The starting design is an 80-residue minibinder that lays its second and third helices against the strands and nearby loops of an FHA domain-containing protein from a Verrucomicrobiales bacterium. All structures and binding effects described here come from computation, and none should be taken as an experimental result.

Target sequence: MRSRMGIQISYQFKGRWKIRQFGDNQVVIGRPNSQSSVDIDLSPDTTVSRLHARIWSDKGQFWVEDLDSRYGTTVNGGKLVGRTKVSNQDTIVIGETTVKVDDLPANE

Starting binder sequence: DKEMIEAFIKEVFKGFEEVMKALNVDVPDKEEIKKVRDDALEALEEGDSEKQILALVRFGYRMFENIVEKRLKELKEEQQ

Predicted starting complex, target first:
């Protein structure tokens, strides 16, 4: 396997789980407009800011940080202040949308 | 073919349910596993990629794994 970092993001969209897999070490999550972009667009959720949160991998550890969003980000029900470590055992809520992070599958 | 993949999804998630029943798992999270099963079956019906379907199945397994790990720790502590 080439030295490739990866992130799997699971999120709820219109009542269904969706899985996105990224080869990069950072995923930006929000509700974009014509002049901005994100890696995951949570547009049905109007409580999501244009640039809401980012999830990244550093030395095999996932982190999440709120990007000064209007309604905030929670991890396991606690409001996020600054950045924190997360794993697939944690539940992240961005606006009102549930999000989970995990490693990419080994044999992808 | 769709019938084979459908049976695979149903059998995998049936196995999760049987293990959780045997361990007397009683947490709301197990209902989310059923939702993931249904989402995987719907993805199959809609013709989504095998990659997305397998990713949903794996997601269900990871939720199941976390629930079982927590339950086994509880049972171990109860023996002490």
């Amino acid at each position: 396997m080439r030295s490739r970092m990866g992130i799997q993001i699971s999120y709820q969209f219109k009542g269904r789980w969706k899985i996105r897999q990224f080869g990069d070490n950072q995923v930006v999550i929000g509700r974009p407009n014509s002049q901005s972009s994100v890696d995951i667009d949570l547009s049905p959720d109007t409580t999501v800011s244009r640039l809401h949160a980012r999830i990244w991998s550093d030395k095999g550890q996932f982190w999440v940080e709120d990007l000064d969003s209007r309604y905030g980000t929670t991890v396991n029900g606690g409001k996020l202040v600054g950045r924190t470590k997360v794993s697939n055992q944690d539940t992240i809520v961005i606006g009102e949308t549930t999000v989970k992070v995990d490693d990419l599958p080994a044999n992808e | 073919d769709k019938e084979m993949i459908e049976a695979f999804i149903k059998e995998v998630f049936k196995g999760f349910e049987e293990v959780m029943k045997a361990l007397n798992v009683d947490v709301p999270d197990k209902e989310e596993i059923k939702k993931v099963r249904d989402d995987a079956l719907e993805a199959l019906e809609e013709g989504d990629s095998e990659k997305q379907i397998l990713a949903l199945v794996r997601f269900g397994y990871r939720m199941f794994e976390n629930i079982v790990e927590k339950r086994l720790k509880e049972l171990k502590e109860e023996q002490q």

On binder helix 2, Glu32 and Val36 meet target Trp17, while Asp39, Glu42 and Glu46 gather around target Arg16. On helix 3, Gln52, Ala55, Leu56 and Phe59 cover target Ile19, Arg58 rests on target Pro105, and Arg62 forms a salt bridge with target Asp102. Each variant is made from, and compared with, the parent sequence, meaning the best design so far. Mutations are always in the binder.

Mutating arginine 58 to lysine is predicted to diminish binding. On helix 3, arginine hydrogen-bonds to target Gln8 and the backbone of Asp103, whereas lysine keeps only the packing on Pro105. Its single amine probably cannot span partners as the broad guanidinium group does.

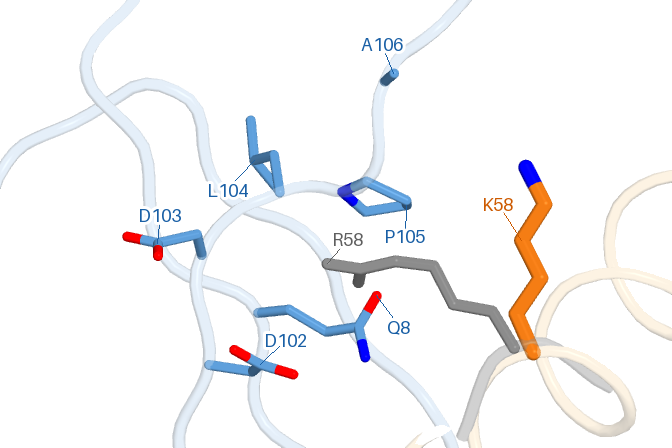
Arginine 58 to lysine near target Gln8, Asp103 and Pro105, with the old side chain gray, the new one orange and target residues blue. These views use one predicted model apiece and draw its polar contacts as dashes; the text counts only contacts that most of the models share.

Combining glutamate 32 to isoleucine, glutamine 52 to glutamate and arginine 58 to glutamine leaves predicted binding about the same. Positions 32 and 52 lose steady contact, while Gln58 retains target Gln8 and Pro105. New contacts from binder Met63 to target Lys100 and binder Glu69 to target Gln89 may compensate. The parent sequence is kept.

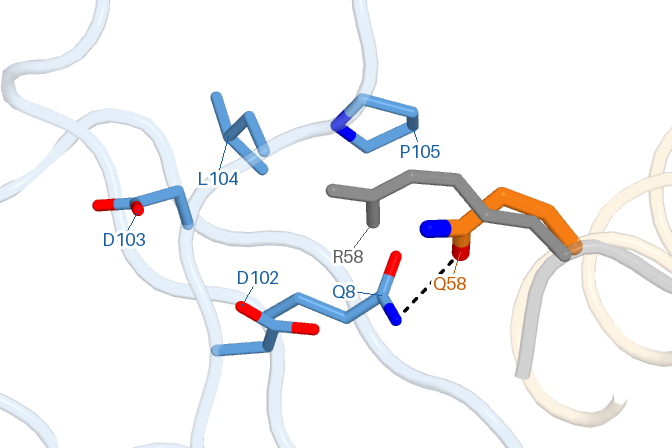
Arginine 58 to glutamine beside target Gln8, Asp103 and Pro105.

The variant with glutamate 32 to tyrosine, lysine 35 to serine and arginine 58 to leucine is a much poorer predicted binder. Tyr32 exchanges hydrogen bonds to target Gln12 and Trp17 for broader packing, and Ser35 bonds to Trp17 instead of the Gly15 backbone. Leu58 disengages, and binder Ala55 and Leu56 lose their respective packing on target Ile19 and Trp17. The added aromatic surface may come at the expense of central contacts, though no single mutation can be blamed.

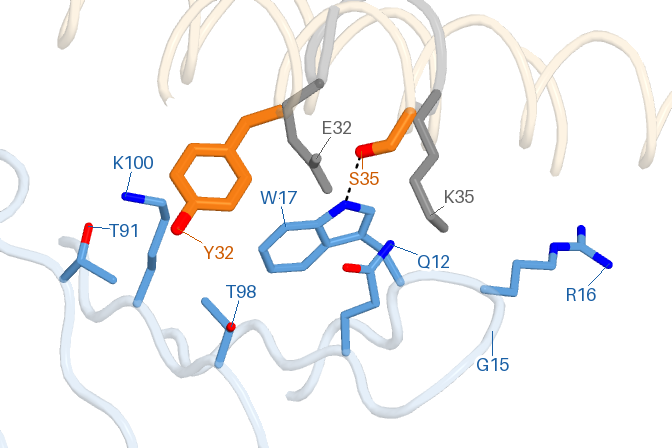
Glutamate 32 to tyrosine and lysine 35 to serine around target Gln12, Gly15, Trp17 and Lys100.

For aspartate 39 to glutamate, the predicted effect is negative. The longer acid gains salt bridges with target Arg16 and Lys18 but gives up the hydrogen bond to the Trp17 backbone, and binder Glu46 loses its own bridge to Arg16. A short reach to the strand backbone seems to matter more here than extra charge pairing.

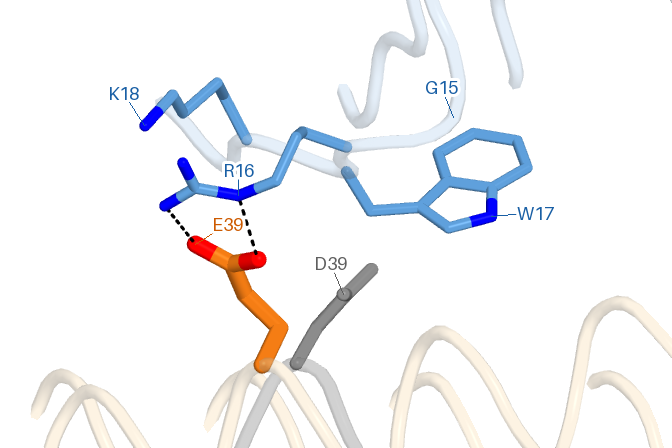
Aspartate 39 to glutamate beside target Arg16, Trp17 and Lys18.

Changing arginine 62 to glutamine is predicted to diminish binding sharply. The salt bridge from helix 3 to target Asp102 becomes a neutral hydrogen bond, and neighboring binder Arg58 releases the target Asp103 backbone. This suggests that the acidic site needs a positive partner.

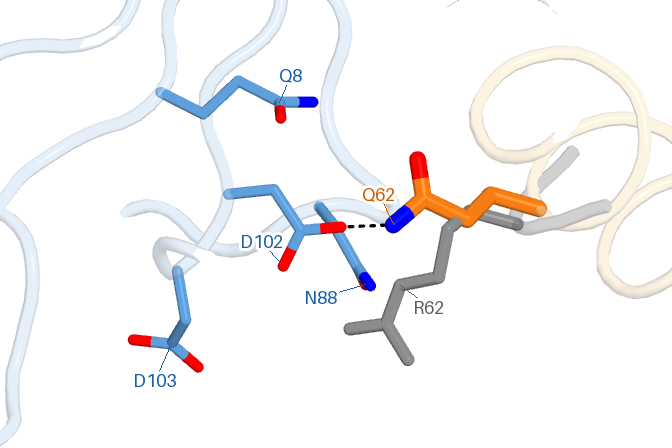
Arginine 62 to glutamine near target Asn88, Asp102 and Asp103.

Lysine 35 to serine, this time alone, gives a poorer predicted binder. Lysine reaches from helix 2 to the backbone of target Gly15, in a loop, whereas serine makes no steady contact, presumably because it is too short. Binder Glu32 also loses its hydrogen bond to target Trp17.

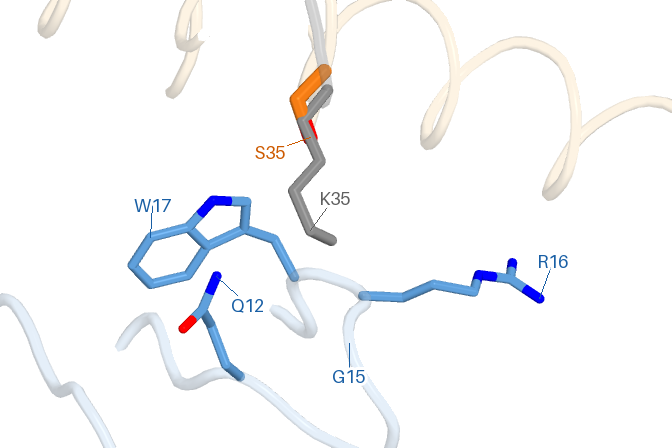
Lysine 35 to serine near target Gln12, Gly15 and Trp17.

The predicted effect of phenylalanine 59 to tyrosine is strongly negative. Phenylalanine sits among target Ser10, Trp17, Ile19 and Lys100, at the center of the interface. The variant cannot be placed reliably, so its contacts are unknown, but the added hydroxyl plausibly lacks room or a bonding partner.

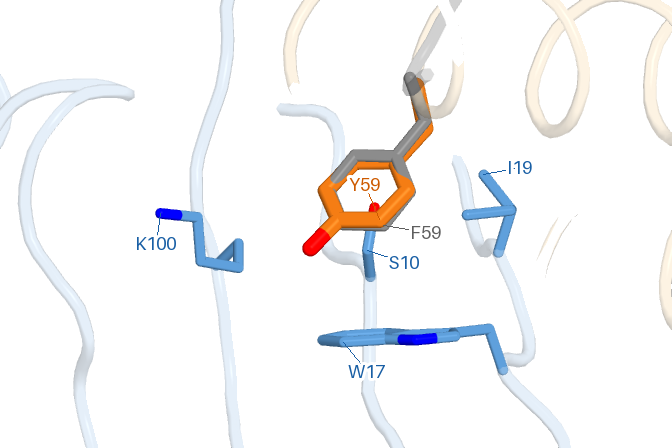
Phenylalanine 59 to tyrosine with target Ser10, Trp17, Ile19 and Lys100.

Mutating aspartate 39 to serine is predicted to boost binding. Serine preserves the hydrogen bond to the target Trp17 backbone and packs against Trp17 instead of Arg16. A small, neutral hydroxyl may fit this close approach better than a carboxylate. Binder Glu32 and Lys35 lose their respective hydrogen bonds to target Trp17 and Gly15, so neither bond appears essential. This variant becomes the parent sequence.

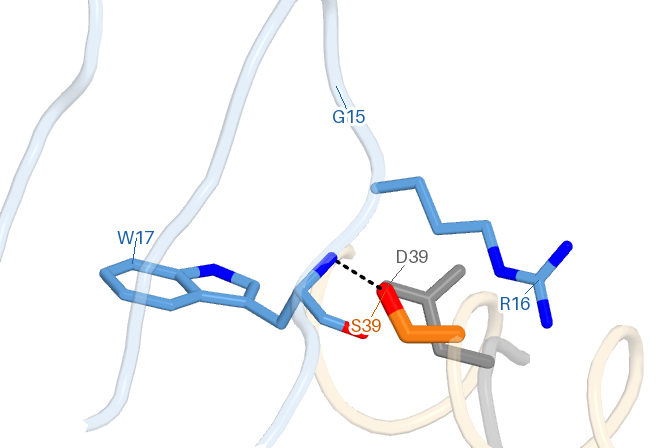
Aspartate 39 to serine beside target Gly15, Arg16 and Trp17.

Together, glutamate 42 to leucine, alanine 43 to glutamate and tyrosine 61 to lysine make a better predicted binder. Leu42 keeps the packing on target Arg16, and the salt bridge passes to position 43, where alanine only grazed that residue. This may suit both the aliphatic stem and the charged tip of the arginine. Position 61 has no steady contact before or after, and binder Arg62 gains packing on target Asn88. The individual contributions are unresolved, and all three mutations join Ser39 in the parent sequence.

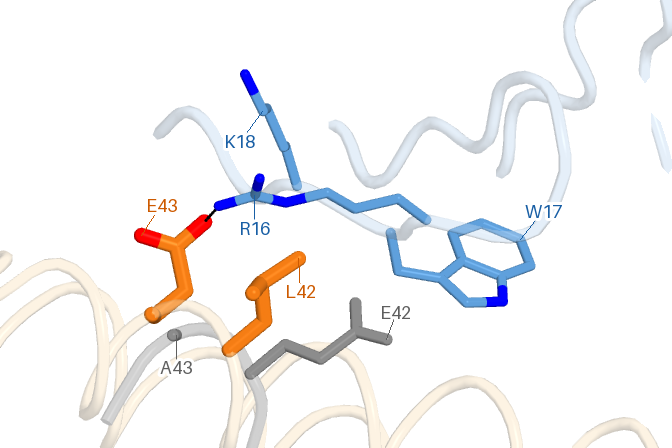
Glutamate 42 to leucine and alanine 43 to glutamate around target Arg16, Trp17 and Lys18.

With serine 39 to leucine, the design is a far poorer predicted binder. No dependable binding mode emerges. Leucine cannot make serine's side-chain hydrogen bond to the target Trp17 backbone, and its bulk probably crowds the strand, consistent with the earlier preference for short polar residues here.

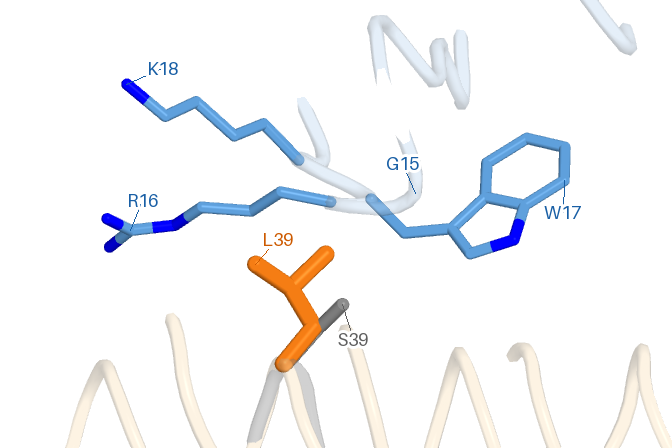
Serine 39 to leucine, laid onto the earlier design's pose, beside target Arg16 and Trp17.

The combination of lysine 35 to alanine, glutamate 43 to alanine and arginine 62 to lysine is predicted to diminish binding. Position 35 is already marginal, but Ala43 forfeits the salt bridge to target Arg16, even as binder Asp48 forms one. Lys62 still pairs with target Asp102, yet both it and binder Asn66 lose contact with target Asn88. Either site could account for the decline.

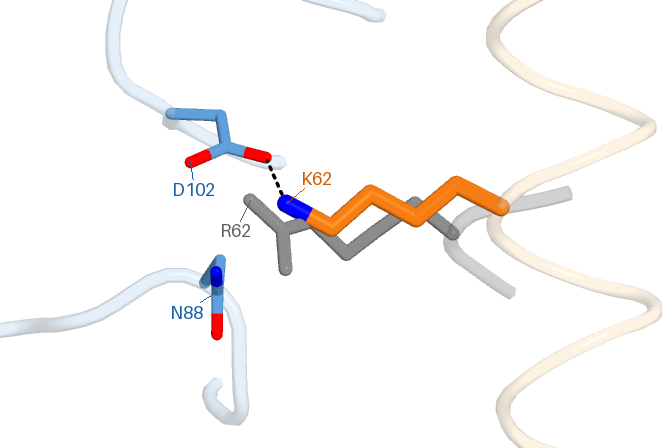
Arginine 62 to lysine beside target Asn88 and Asp102.

Introducing glutamate 32 to arginine, lysine 35 to glutamate and valine 36 to serine has a strongly negative predicted effect. The variant has no trustworthy placement on the target. Of these helix 2 residues, only Val36 packs steadily on target Trp17 in the parent sequence. Losing that nonpolar contact is a plausible cause, although the two charge reversals may contribute.

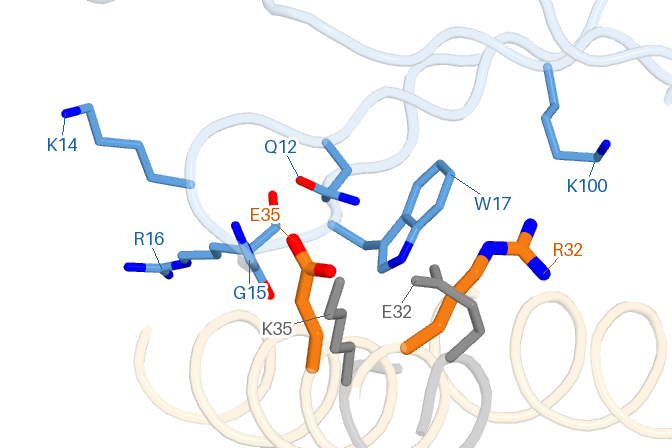
Glutamate 32 to arginine and lysine 35 to glutamate, laid onto the earlier design's pose, near target Gln12, Lys14, Trp17 and Lys100.

A variant carrying lysine 35 to glutamate, arginine 58 to tryptophan and phenylalanine 59 to isoleucine is a much poorer predicted binder. Glu35 gains a hydrogen bond to target Trp17, and Trp58 extends its packing from Pro105 to target Gln8 and Asp102. The smaller Ile59, however, keeps only target Ser10 and Ile19, losing Trp17 and Lys100, and the contacts with target Asn88 disappear. Gains at the rim apparently cannot offset these losses.

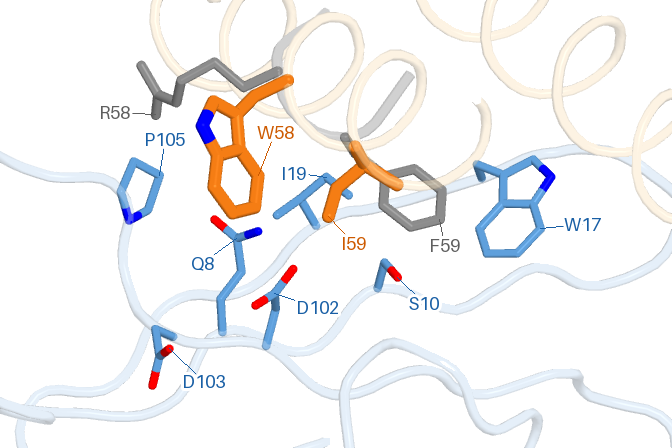
Phenylalanine 59 to isoleucine and arginine 58 to tryptophan among target Gln8, Ser10, Trp17, Ile19 and Pro105.

For leucine 42 to glutamine, glutamate 43 to tryptophan and lysine 51 to asparagine, the joint predicted effect is negative. Gln42 hydrogen-bonds to target Arg16 instead of packing on it. Trp43 trades the salt bridge for packing on target Arg16 and Lys18 and a bond to the Trp17 backbone, while Asn51 loses a faint contact with target Gln21. The arginine may be better served by a nonpolar neighbor and an acid, though the mutations are not separated.

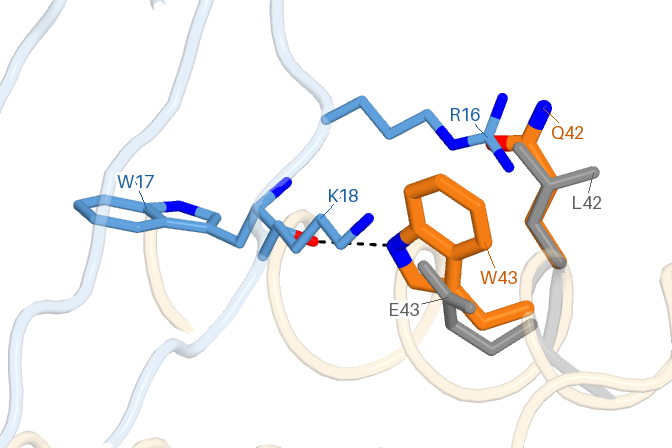
Glutamate 43 to tryptophan and leucine 42 to glutamine around target Arg16, Trp17 and Lys18.

Changing leucine 56 to glutamate is predicted to diminish binding greatly. Both side chains lie against target Trp17 and Ile19, so the packing partners alone do not explain the result. The likely cost is burying a carboxylate against a nonpolar surface. Binder Glu43 also loses its bridge to target Arg16.

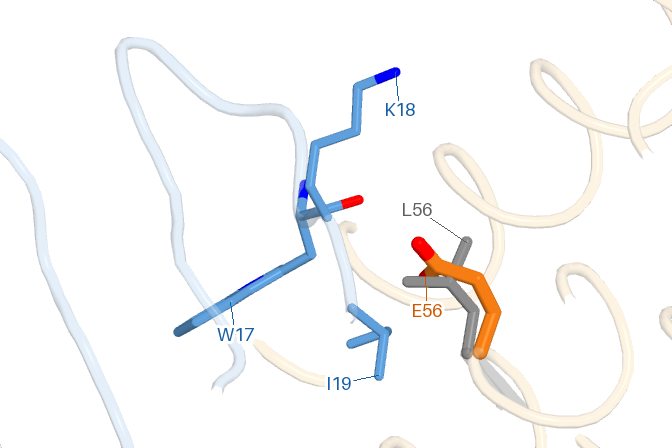
Leucine 56 to glutamate against target Trp17, Lys18 and Ile19.

Asparagine 66 to tyrosine yields a far poorer predicted binder. Asparagine hydrogen-bonds from helix 3 to target Asn88, in a loop, whereas the tyrosine variant has no reliable modelled position. The large ring may not fit where the compact amide does.

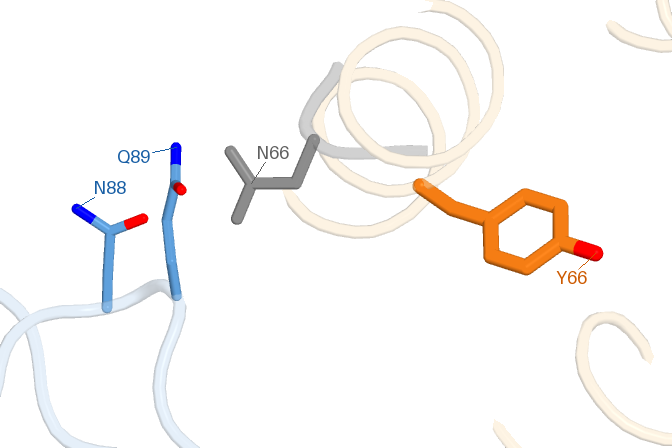
Asparagine 66 to tyrosine, laid onto the earlier design's pose, beside target Asn88 and Gln89.

With glutamate 43 to proline, arginine 58 to leucine and phenylalanine 59 to isoleucine, the predicted effect is strongly negative. The arrangement of the complex is too uncertain to assign contacts. Proline removes an acid that pairs with target Arg16 and may distort helix 2, while the other mutations alter the side chains covering target Pro105 and the central patch. Any of them could contribute.

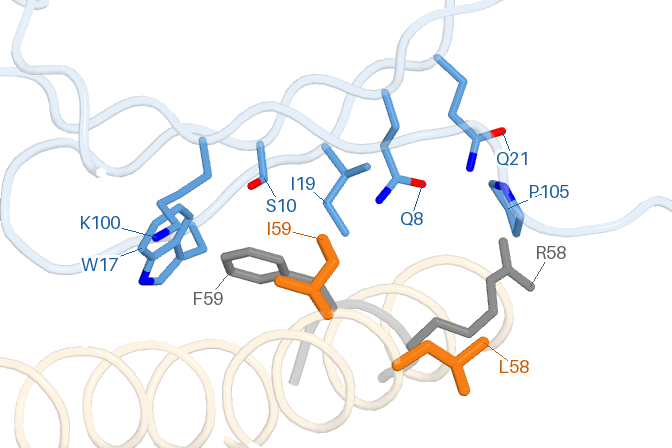
Phenylalanine 59 to isoleucine and arginine 58 to leucine near target Ser10, Trp17, Ile19, Lys100 and Pro105.

The best design overall carries aspartate 39 to serine, glutamate 42 to leucine, alanine 43 to glutamate and tyrosine 61 to lysine. It is a better predicted binder than the starting design, and its interface is modelled with confidence.

Final binder sequence: DKEMIEAFIKEVFKGFEEVMKALNVDVPDKEEIKKVRDSALLELEEGDSEKQILALVRFGKRMFENIVEKRLKELKEEQQ

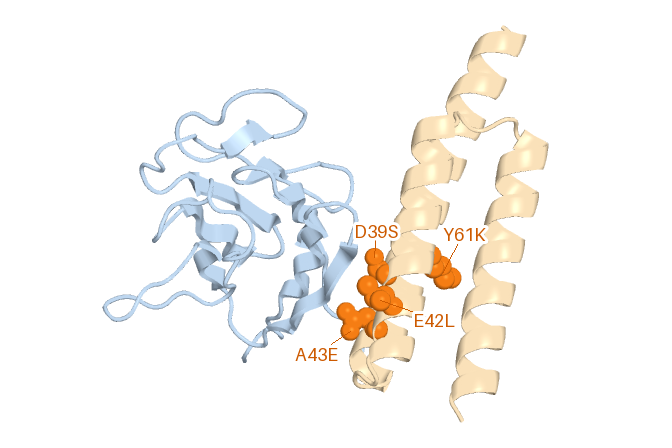
The final complex, with the target pale blue, the binder pale orange and the side chains that differ from the start as orange spheres.

For this target, the predictions favor a nonpolar center over Trp17 and Ile19, built on binder Phe59 and Leu56 and supported by Val36, Ala55 and Met63. Binder position 39 does best with a small polar side chain that bonds to the target Trp17 backbone, with serine preferred to aspartate. Target Arg16 is well served by binder Leu42 and the acids Glu43 and Glu46, although the evidence for positions 42 and 43 comes only from combined mutations. Along helix 3, the predictions favor arginine at 62 for target Asp102, arginine over lysine at 58 beside target Pro105, and a compact amide at 66 for target Asn88. They disfavor a charge at 56, a ring hydroxyl at 59, longer or bulkier residues at 39, a large ring at 66, loss of the positive charge at 62, and new peripheral contacts gained at the expense of the center.